User: The target is the carboxypeptidase-like regulatory domain-containing protein from Filimonas zeae, possibly a single domain of it.
Target sequence: MLSGHVTTIYGAPLAGVQVNVVGYNLQTYTDGQGFYLFTNVPAAATKLFFNFIGYYPYEYLLNPFSHIYNLEMEWYTDEEWIFGSKKNNLVN
Starting antibody, heavy chain (H:) and light chain (L:), each numbered sequentially: VH: QVQLQESGPGLVAPSQSLSITCTVSGFSLTTYHVNWVRQPPGKGLEWLGMIFDDGRTLYNSALKSRLSISKDNSKSQVFLKMNSLHTDDTARYYCARLIENYLDYWGQGTTLTVSS VL: DIVLTQSPASLSASVGETVTITCRASGNLYNNLAWYQQKQGKSPQLLVYSGTTLADGVPSRFSGSGSGTQYSLKINSLQPEDFGSYYCQHAFGNYITFGGGTKLEIK

The predicted pose of the binder on its target:
């Protein structure tokens, strides 16, 4: 079971973000609070992929000791990406 | 019920500018994003750009120097402006609502002819 | 940028036949792929999203499949209202792109 919240870098919830278990036909979308949930994830899964138009796509490496993966997504611009790229919360 | 409707000039001379209006109903421009897509006669779909709920814009890189998208939230209107028109800009122009990286509702489109 | 290549560009089929249209991508789409139907003289309508999920009101004779770089739209038992053009679409980063389209004509 994996879950988390997706926000902008300013903390606003992002709805409609695709979250895909990489290598599987298994995806969900964030709700109005930016929340997503996978009730069952294959044991061999290693990554989540986050995508919403206008924002930099992001791959999160899965950790066997964490079930919560929060992400702050950044607006797509070459200038902002150069200056503002940040790794996001990883929670057990 | 969600609706989008485009209105534009129909016929414009080359080198002039285009302004098309998309009027929406059944949803708020402060919570949804709107895209512009065009289709030349007998050809496929080409994405032009979009405006987000917060007013930020993205443009097709090949057309970016000639495009401007804006909106008036209180009037439920989205505007497409395109400068320096060529005959190749002759197409049907659509506006469409974005949901989860997909375009779930489309307007009926309005035809632009660029001709002397 | 990712390029979507649809095949075939055109297809003739009879009512009752089963047809398959493909969309090949130049890179992994992570199932971020939609299919649209455009009937003659009409605007496009969403058929499939997330690669395989039917949009509301779409008949079950339509099905989407695929993963990675290769996706398909299948139409079982073709009906007269299914003739028209079909487009695949994805959205990454700062752009949205469509495939070149597949025209489905009555034989």
């Amino acid at each position: 079971m994996l879950s988390g919240h997706v926000t902008t870098i300013y903390g606003a919830p992002l709805a409609g973000v695709q979250v895909n278990v990489v290598g599987y036909n298994l995806q969900t979308y964030t709700d109005g609070q930016g929340f997503y949930l996978f009730t069952n994830v294959p044991a061999a899964a290693t990554k989540l992929f986050f995508n919403f138009i206008g924002y930099y796509p992001y791959e999160y490496l899965l950790n066997p000791f964490s079930h919560i993966y929060n992400l702050e997504m950044e607006w797509y611009t070459d200038e902002e990406w150069i200056f503002g790229s940040k790794k996001n919360n990883l929670v057990n | 019920q969600v609706q989008l409707q485009e209105s534009g000039p129909g016929l414009v001379a080359p080198s002039q500018s285009l302004s098309i209006t998309c009027t929406v109903s059944g949803f708020s421009l402060t919570t949804y994003h709107v895209n512009w897509v065009r289709q030349p006669p007998g050809k496929g779909l080409e994405w032009l750009g979009m405006i987000f709920d917060d007013g930020r814009t993205l443009y097709n890189s090949a057309l970016k120097s000639r495009l401007s998208i804006s909106k008036d939230n209180s009037k439920s209107q989205v505007f497409l402006k395109m400068n320096s028109l060529h005959t190749d800009d002759t197409a049907r122009y659509y506006c469409a609502r974005l949901i989860e990286n997909y375009l779930d509702y489309w307007g009926q489109g309005t035809t632009l002819t660029v001709s002397s | 940028d990712i390029v979507l290549t649809q095949s075939p560009a055109s297809l003739s089929a009879s009512v009752g036949e089963t047809v398959t249209i493909t969309c090949r991508a130049s890179g992994n789409l992570y199932n971020n792929l939609a299919w649209y139907q455009q009937k003659q003289g009409k605007s496009p309508q969403l058929l499939v999203y997330s690669g395989t999920t039917l949009a509301d009101g779409v008949p079950s004779r339509f099905s989407g499949s695929g993963s990675g770089t290769q996706y398909s739209l299948k139409i079982n038992s073709l009906q007269p209202e299914d003739f028209g053009s079909y487009y695949c679409q994805h959205a990454f980063g700062n752009y949205i792109t469509f495939g070149g389209g597949t025209k489905l004509e009555i034989k």
The structures are computed models, and every effect on binding discussed here is likewise a computed interface score, not an experimental result. Take L:Tyr30Asn first. In CDR-L1, L:Tyr30 makes a backbone hydrogen bond to the target's Gln18, lies against Val22 and Phe49, and hydrogen-bonds to Glu59. Is predicted binding better or worse with the change?

Model: Neither; it is predicted to be about the same, so the parent sequence stays as it is. L:Asn30 keeps the backbone bond to Gln18 and the contact with Phe49, and meets Asn20, but loses Val22 and Glu59. The surviving backbone bond, which doesn't depend on the side chain, may be why so little shifts.

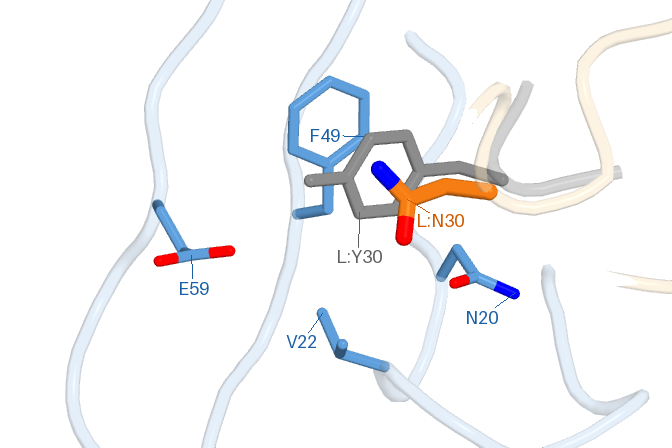
L:Tyr30Asn, old side chain gray and new one orange, with the target's Asn20, Val22, Phe49 and Glu59 in blue. Dashes in these pictures mark polar contacts in a single prediction; a bond that most other predictions lack is treated as absent in the text.

User: Next is a double mutant, H:Tyr102Met/L:Asn94Ile. H:Tyr102, in CDR-H3, stacks against the target's Tyr29 and hydrogen-bonds to it. L:Asn94, in CDR-L3, rests on Tyr76. Does the model tighten or loosen the complex?

Model: Neither; the modelled complex holds about equally well, and the parent sequence is kept. H:Met102 has no lasting contact with the target, while L:Ile94 still rests on Tyr76. The lost tyrosine contact perhaps contributes little, but with two changes made together, one could be masking the other.

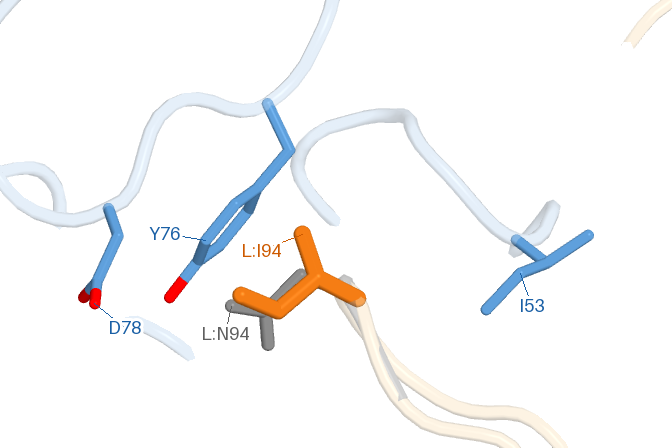
L:Asn94Ile from the double mutant, near the target's Ile53, Tyr76 and Asp78.

User: Now H:Asn101Ile, also in CDR-H3. The asparagine side chain hydrogen-bonds to the backbone of the target's Asn51 and Ile53 and lies against Phe52. True or false: this mutant and the parent sequence are predicted to bind about equally?

Model: False; the mutant is predicted to bind worse, and the change is dropped. H:Ile101 only grazes Asn51 and Ile53. Nearby, H:His33 and H:Leu98 lose Phe52 and H:Glu100 loses Gly16, although L:Asn32 and L:Gly93 gain hydrogen bonds to Gln18 and Asn51. A likely reason is that isoleucine's side chain cannot hydrogen-bond, leaving the target's backbone there without its polar partner.

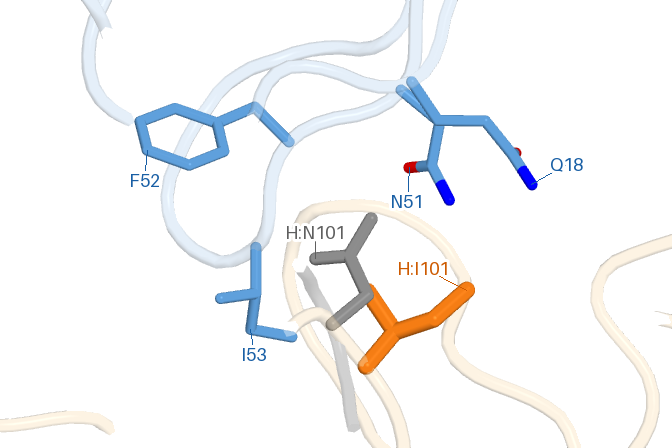
H:Asn101Ile beside the target's Gln18, Asn51, Phe52 and Ile53.

User: Back to H:Tyr102, with its stacking and hydrogen bond to the target's Tyr29. How would predicted binding shift with H:Tyr102Leu alone?

Model: It would probably not shift, so the parent sequence stands. H:Leu102 makes no lasting contact with the target, and the model also loses contacts from H:His33 and H:Leu98 to Phe52 and from L:Ala91 to Ile53. The contacts don't explain why these losses cost so little. They do suggest that the tyrosine isn't essential in this model.

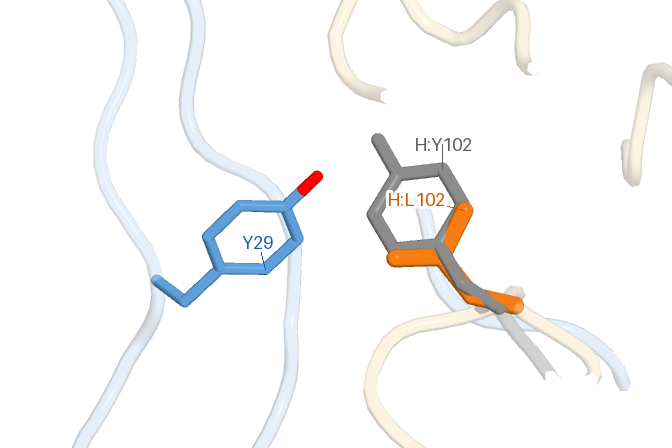
H:Tyr102Leu near the target's Tyr29.

User: What about L:Gly93Ser in CDR-L3? L:Gly93 has no side chain, and its backbone hydrogen-bonds to the backbone of the target's Gly54. Does the serine bring stronger predicted binding?

Model: No; predicted binding matches the parent sequence, which is retained. L:Ser93 keeps the backbone pairing with Gly54, and its side chain adds a hydrogen bond to the backbone of Tyr55. L:Ala91 loses its contact with Ile53, which may offset that gain.

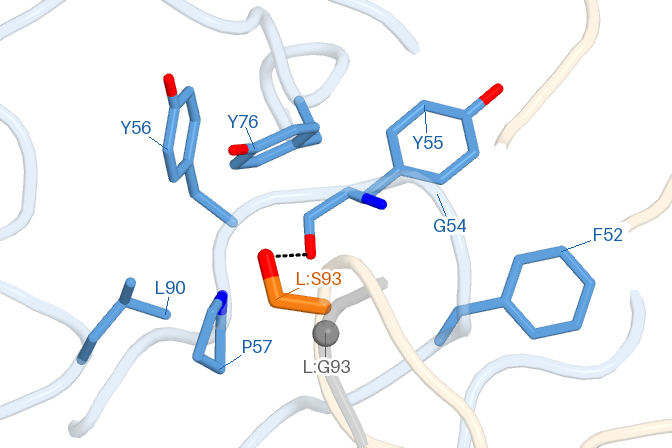
L:Gly93Ser, with the target's Gly54, Tyr55, Tyr56, Pro57 and Tyr76 among the residues drawn.

User: H:Glu100Met swaps a charged side chain in CDR-H3 for an uncharged, greasy one. The glutamate lies against the target's Gly16 and Tyr29. Is predicted binding better or worse?

Model: Better, by prediction, so H:Met100 joins the parent sequence. It touches the same two residues, Gly16 and Tyr29. The gain is therefore in the kind of contact rather than the number: methionine probably suits the tyrosine ring better than a carboxylate with no charged partner listed.

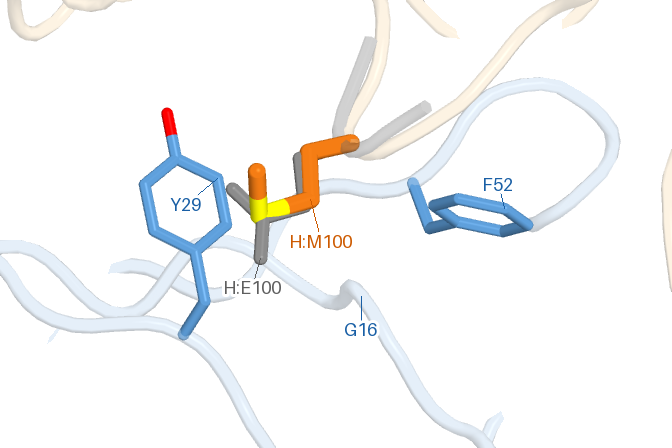
H:Glu100Met against the target's Gly16, Tyr29 and Phe52.

User: With H:Met100 in place, consider L:Phe92Tyr in CDR-L3. L:Phe92 lies against the target's Phe49 and Pro57. Does the added hydroxyl tighten or loosen the modelled complex?

Model: Neither; the prediction is essentially unchanged, and L:Phe92 stays. L:Tyr92 still covers Pro57 but loses Phe49. Both side chains are aromatic and similar in size, which may be why the swap matters so little.

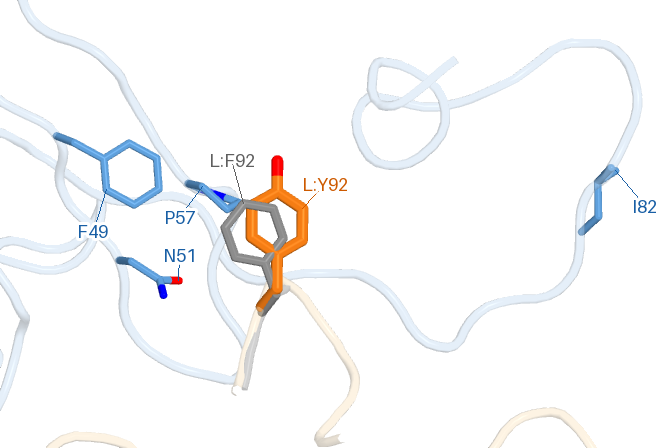
L:Phe92Tyr near the target's Phe49, Asn51, Pro57 and Ile82.

User: Another pair: L:Thr52Ser/L:Gly93Lys. L:Thr52, in CDR-L2, only just reaches the target's Asn25, and L:Gly93 has its backbone pairing with Gly54. Would this double mutant and the parent sequence be predicted to bind about equally?

Model: No; the double mutant is predicted to bind better, and both changes are carried forward. L:Lys93 keeps the pairing with Gly54, while its side chain lies along Pro57, Tyr76 and Asn92 and hydrogen-bonds to the backbone of Asn92. L:Ser52 still only just reaches Asn25, and L:Phe92 loses Phe49. The lysine's longer reach is a plausible source of the gain, but the pair was never separated, so the credit stays shared.

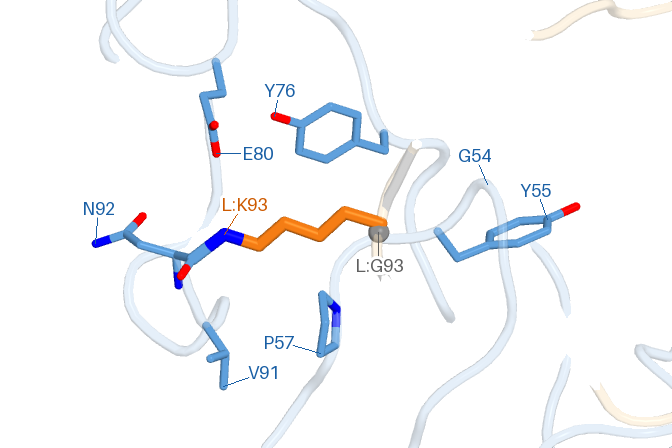
L:Gly93Lys from the double mutant, with the target's Gly54, Tyr55, Pro57, Tyr76 and Asn92 among the residues drawn.

User: Now L:Tyr95Val, in CDR-L3, where the tyrosine makes only marginal contact with the target's Ile53. How would predicted binding shift?

Model: It would probably not shift, and L:Tyr95 remains. L:Val95 touches Ile53 just as lightly. Around it, L:Phe92 trades Pro57 for Phe49 and Asn51, and L:Ser50 loses its backbone hydrogen bond to Gln27. A residue with so little contact probably has little to lose directly.

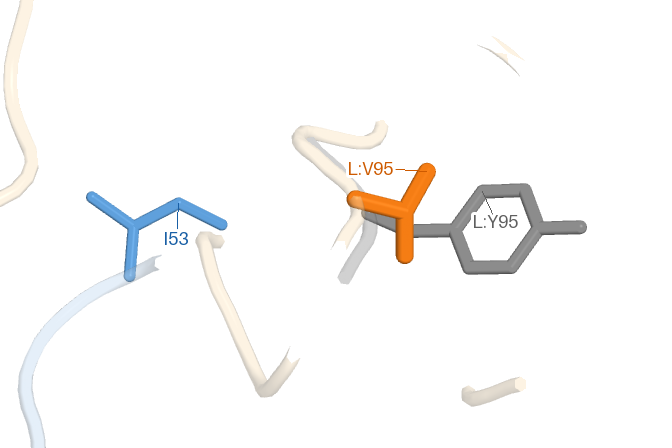
L:Tyr95Val near the target's Ile53.

User: H:Phe52Leu, in CDR-H2, replaces an aromatic ring that sits against the target's Ile53 and Trp75. Does it bring stronger predicted binding?

Model: No, predicted binding weakens, so H:Phe52 is kept. H:Leu52 only brushes Ile53 and Gly54 and no longer meets Trp75. New contacts elsewhere, including hydrogen bonds from H:Arg56 to the backbone of Gly54 and from L:Asn94 to Tyr76, don't make up for it. The smaller, non-aromatic leucine probably fills this greasy patch less well.

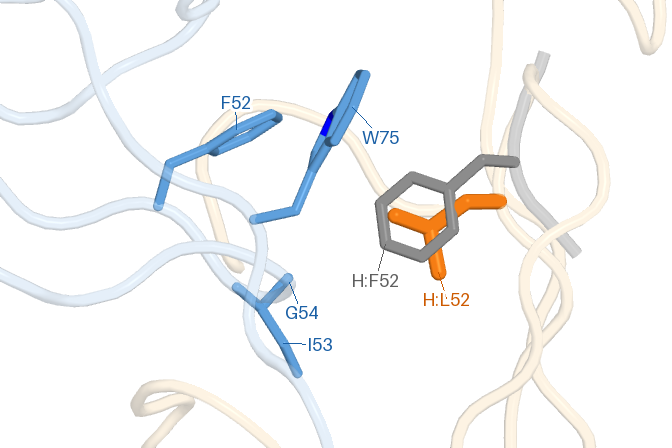
H:Phe52Leu beside the target's Phe52, Ile53, Gly54 and Trp75.

User: Next is H:Asn101Ser/L:Tyr95Trp. H:Asn101 still hydrogen-bonds to the backbone of Asn51 and Ile53 and lies against the target's Phe52; L:Tyr95 still has its marginal contact with Ile53. Is predicted binding better or worse with both changes?

Model: Worse, by prediction, and neither is kept. H:Ser101 and L:Trp95 each make only slight contact with Ile53. Serine is polar but shorter than asparagine, so it may not reach the backbone groups. That would agree with the isoleucine result, though the tryptophan could share the blame.

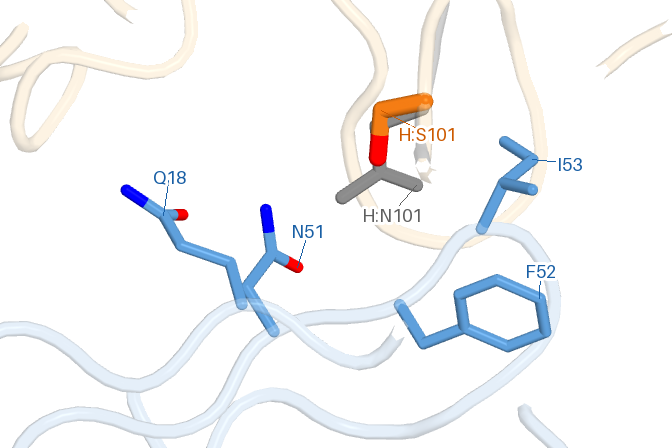
H:Asn101Ser from the double mutant, near the target's Gln18, Asn51, Phe52 and Ile53.

User: Then L:Asn32Ser/L:Lys93Trp. L:Asn32, in CDR-L1, lies against the target's Gln18. L:Lys93 has its backbone pairing with Gly54 and its side-chain contacts with Pro57, Tyr76 and Asn92. Does the pair tighten or loosen the modelled complex?

Model: It loosens the predicted complex, so both parent residues stay. L:Ser32 hydrogen-bonds to Gln18, and L:Trp93 keeps the Gly54 pairing while covering Tyr56, Pro57 and Tyr76. But L:Tyr30 loses its hydrogen bond to Glu59 and L:Ile96 loses Ile53. Those losses may outweigh the new contacts; which change is responsible can't be told from this mutant.

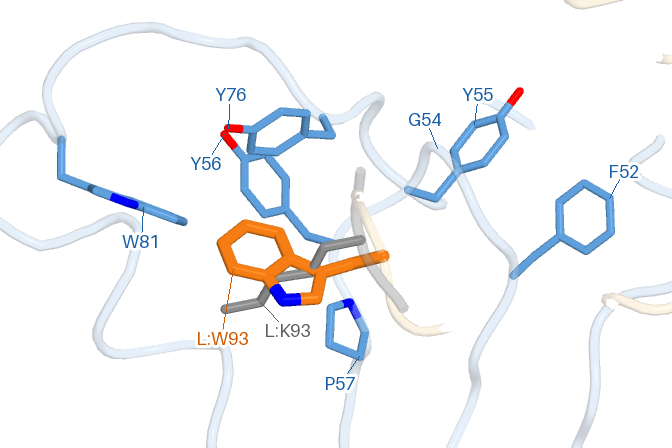
L:Lys93Trp from the double mutant, with the target's Gly54, Tyr55, Tyr56, Pro57 and Tyr76 among the residues drawn.

User: L:Tyr95 again, this time as L:Tyr95Ile, starting from the same light touch on Ile53. Are mutant and parent sequence predicted to be about equal?

Model: Yes, about equal, and the parent sequence is unchanged. L:Ile95 also has only a light touch on Ile53. H:Tyr102 regains its stacking and hydrogen bond with Tyr29, yet the prediction doesn't improve, in keeping with the small effect of replacing that tyrosine earlier.

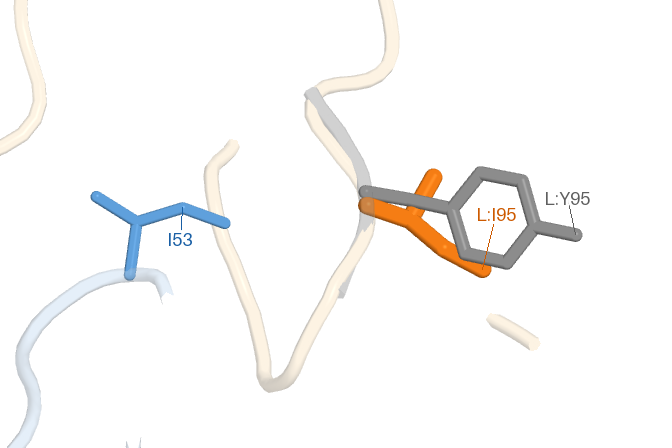
L:Tyr95Ile near the target's Ile53.

User: L:Asn31Tyr puts a large aromatic residue in CDR-L1. L:Asn31 hydrogen-bonds to the target's Asn25. How would predicted binding shift?

Model: It would probably strengthen, so L:Tyr31 enters the parent sequence. It lies against Tyr24, Asn25 and Gln27, and its side chain hydrogen-bonds to the backbone of Asn25. The likely reason is size: tyrosine covers more of the target while still making a polar contact.

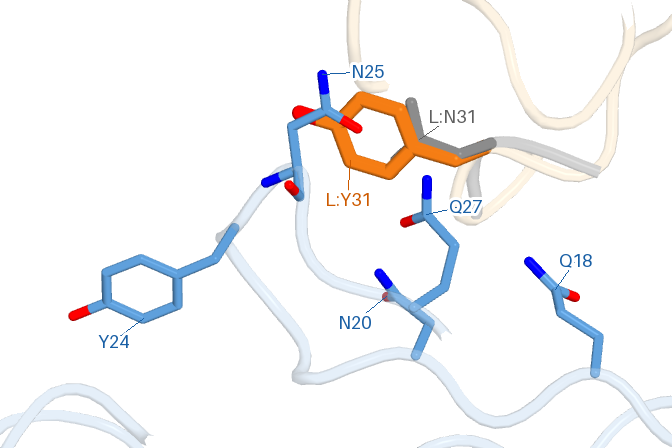
L:Asn31Tyr among the target's Gln18, Asn20, Tyr24, Asn25 and Gln27.

User: With L:Tyr31 in place, try L:Lys93Trp on its own. The lysine has its backbone pairing with Gly54 and lies against Pro57 and Tyr76. Does tryptophan bring stronger predicted binding?

Model: No, predicted binding weakens, and L:Lys93 stays. L:Trp93 keeps the pairing and both contacts, adds Tyr56, and H:Lys64 even gains a salt bridge with Asp78. However, L:Ala91 and L:Ile96 both lose Ile53. The bulky ring may disturb its neighbours, though the contacts alone don't settle it.

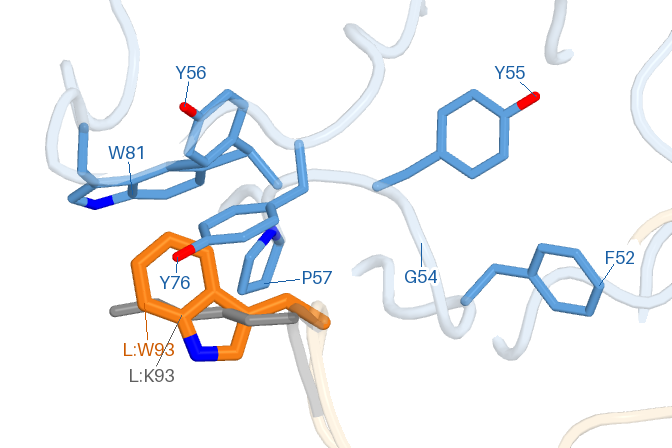
L:Lys93Trp as a single change, with the target's Gly54, Tyr55, Tyr56, Pro57 and Tyr76 among the residues drawn.

User: And L:Tyr30Arg? The tyrosine still has its backbone bond to Gln18, its contacts with Val22 and Phe49, and its hydrogen bond to Glu59. Is predicted binding better or worse?

Model: Neither; it is predicted to be unchanged, so L:Tyr30 remains. L:Arg30 keeps the backbone bond and Phe49 and forms a salt bridge with Glu59. It loses Val22, while L:Asn32, L:Ser50 and L:Ser52 each lose a contact nearby. The opposite charges probably help, but those losses may cancel the benefit.

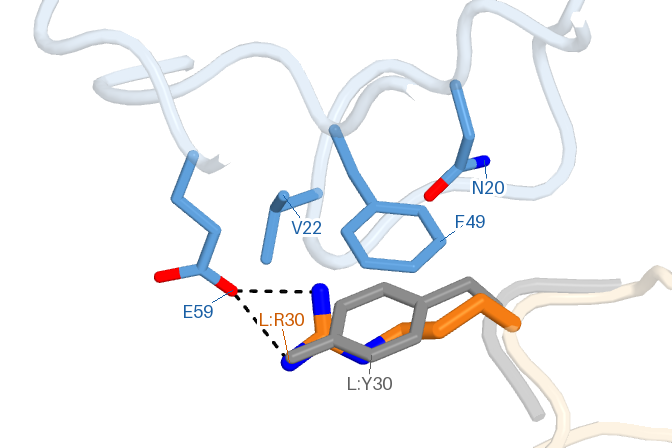
L:Tyr30Arg near the target's Asn20, Val22, Phe49 and Glu59.

User: Which design is the overall best, then?

Model: The parent sequence as it now stands, with H:Glu100Met, L:Thr52Ser, L:Gly93Lys and L:Asn31Tyr. It is predicted to bind far better than the starting antibody.
Final design, heavy and light chains: VH: QVQLQESGPGLVAPSQSLSITCTVSGFSLTTYHVNWVRQPPGKGLEWLGMIFDDGRTLYNSALKSRLSISKDNSKSQVFLKMNSLHTDDTARYYCARLIMNYLDYWGQGTTLTVSS VL: DIVLTQSPASLSASVGETVTITCRASGNLYYNLAWYQQKQGKSPQLLVYSGSTLADGVPSRFSGSGSGTQYSLKINSLQPEDFGSYYCQHAFKNYITFGGGTKLEIK

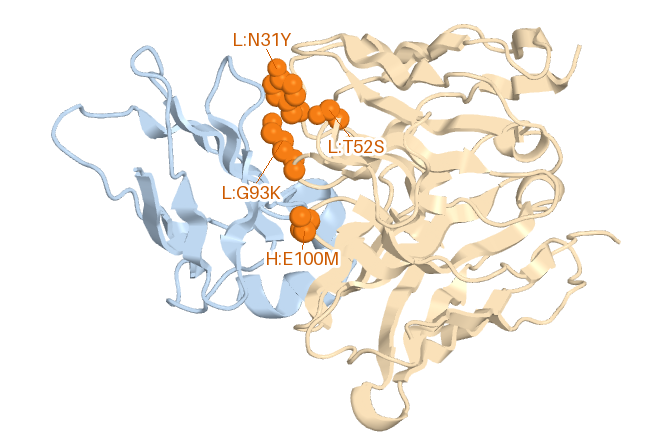
The whole final complex, target pale blue and antibody pale orange, with the changed side chains as orange spheres.

User: What does this target want from a binder?

Model: The predictions favor a greasy centre with a few well-placed polar contacts. Around the target's Ile53 and Trp75, keep an aromatic at H:52; leucine is predicted to be weaker. At H:101, keep asparagine, whose side chain bonds to the backbone of Asn51 and Ile53. Isoleucine is predicted to be worse, as is serine, though serine was only tried alongside another change. Beside Tyr29, H:100 favors uncharged methionine over glutamate.

On the light chain, position 31 favors a large aromatic that can also hydrogen-bond, reaching Tyr24, Asn25 and Gln27. At L:93, lysine looks useful, though its gain is shared with L:Thr52Ser; serine is predicted to match glycine, and tryptophan is best avoided once lysine is there. Positions H:102, L:30, L:92 and L:95 look tolerant of the single changes tried, so they offer room for other needs. More contacts don't guarantee a better prediction: weigh what each change disturbs nearby as well as what it adds.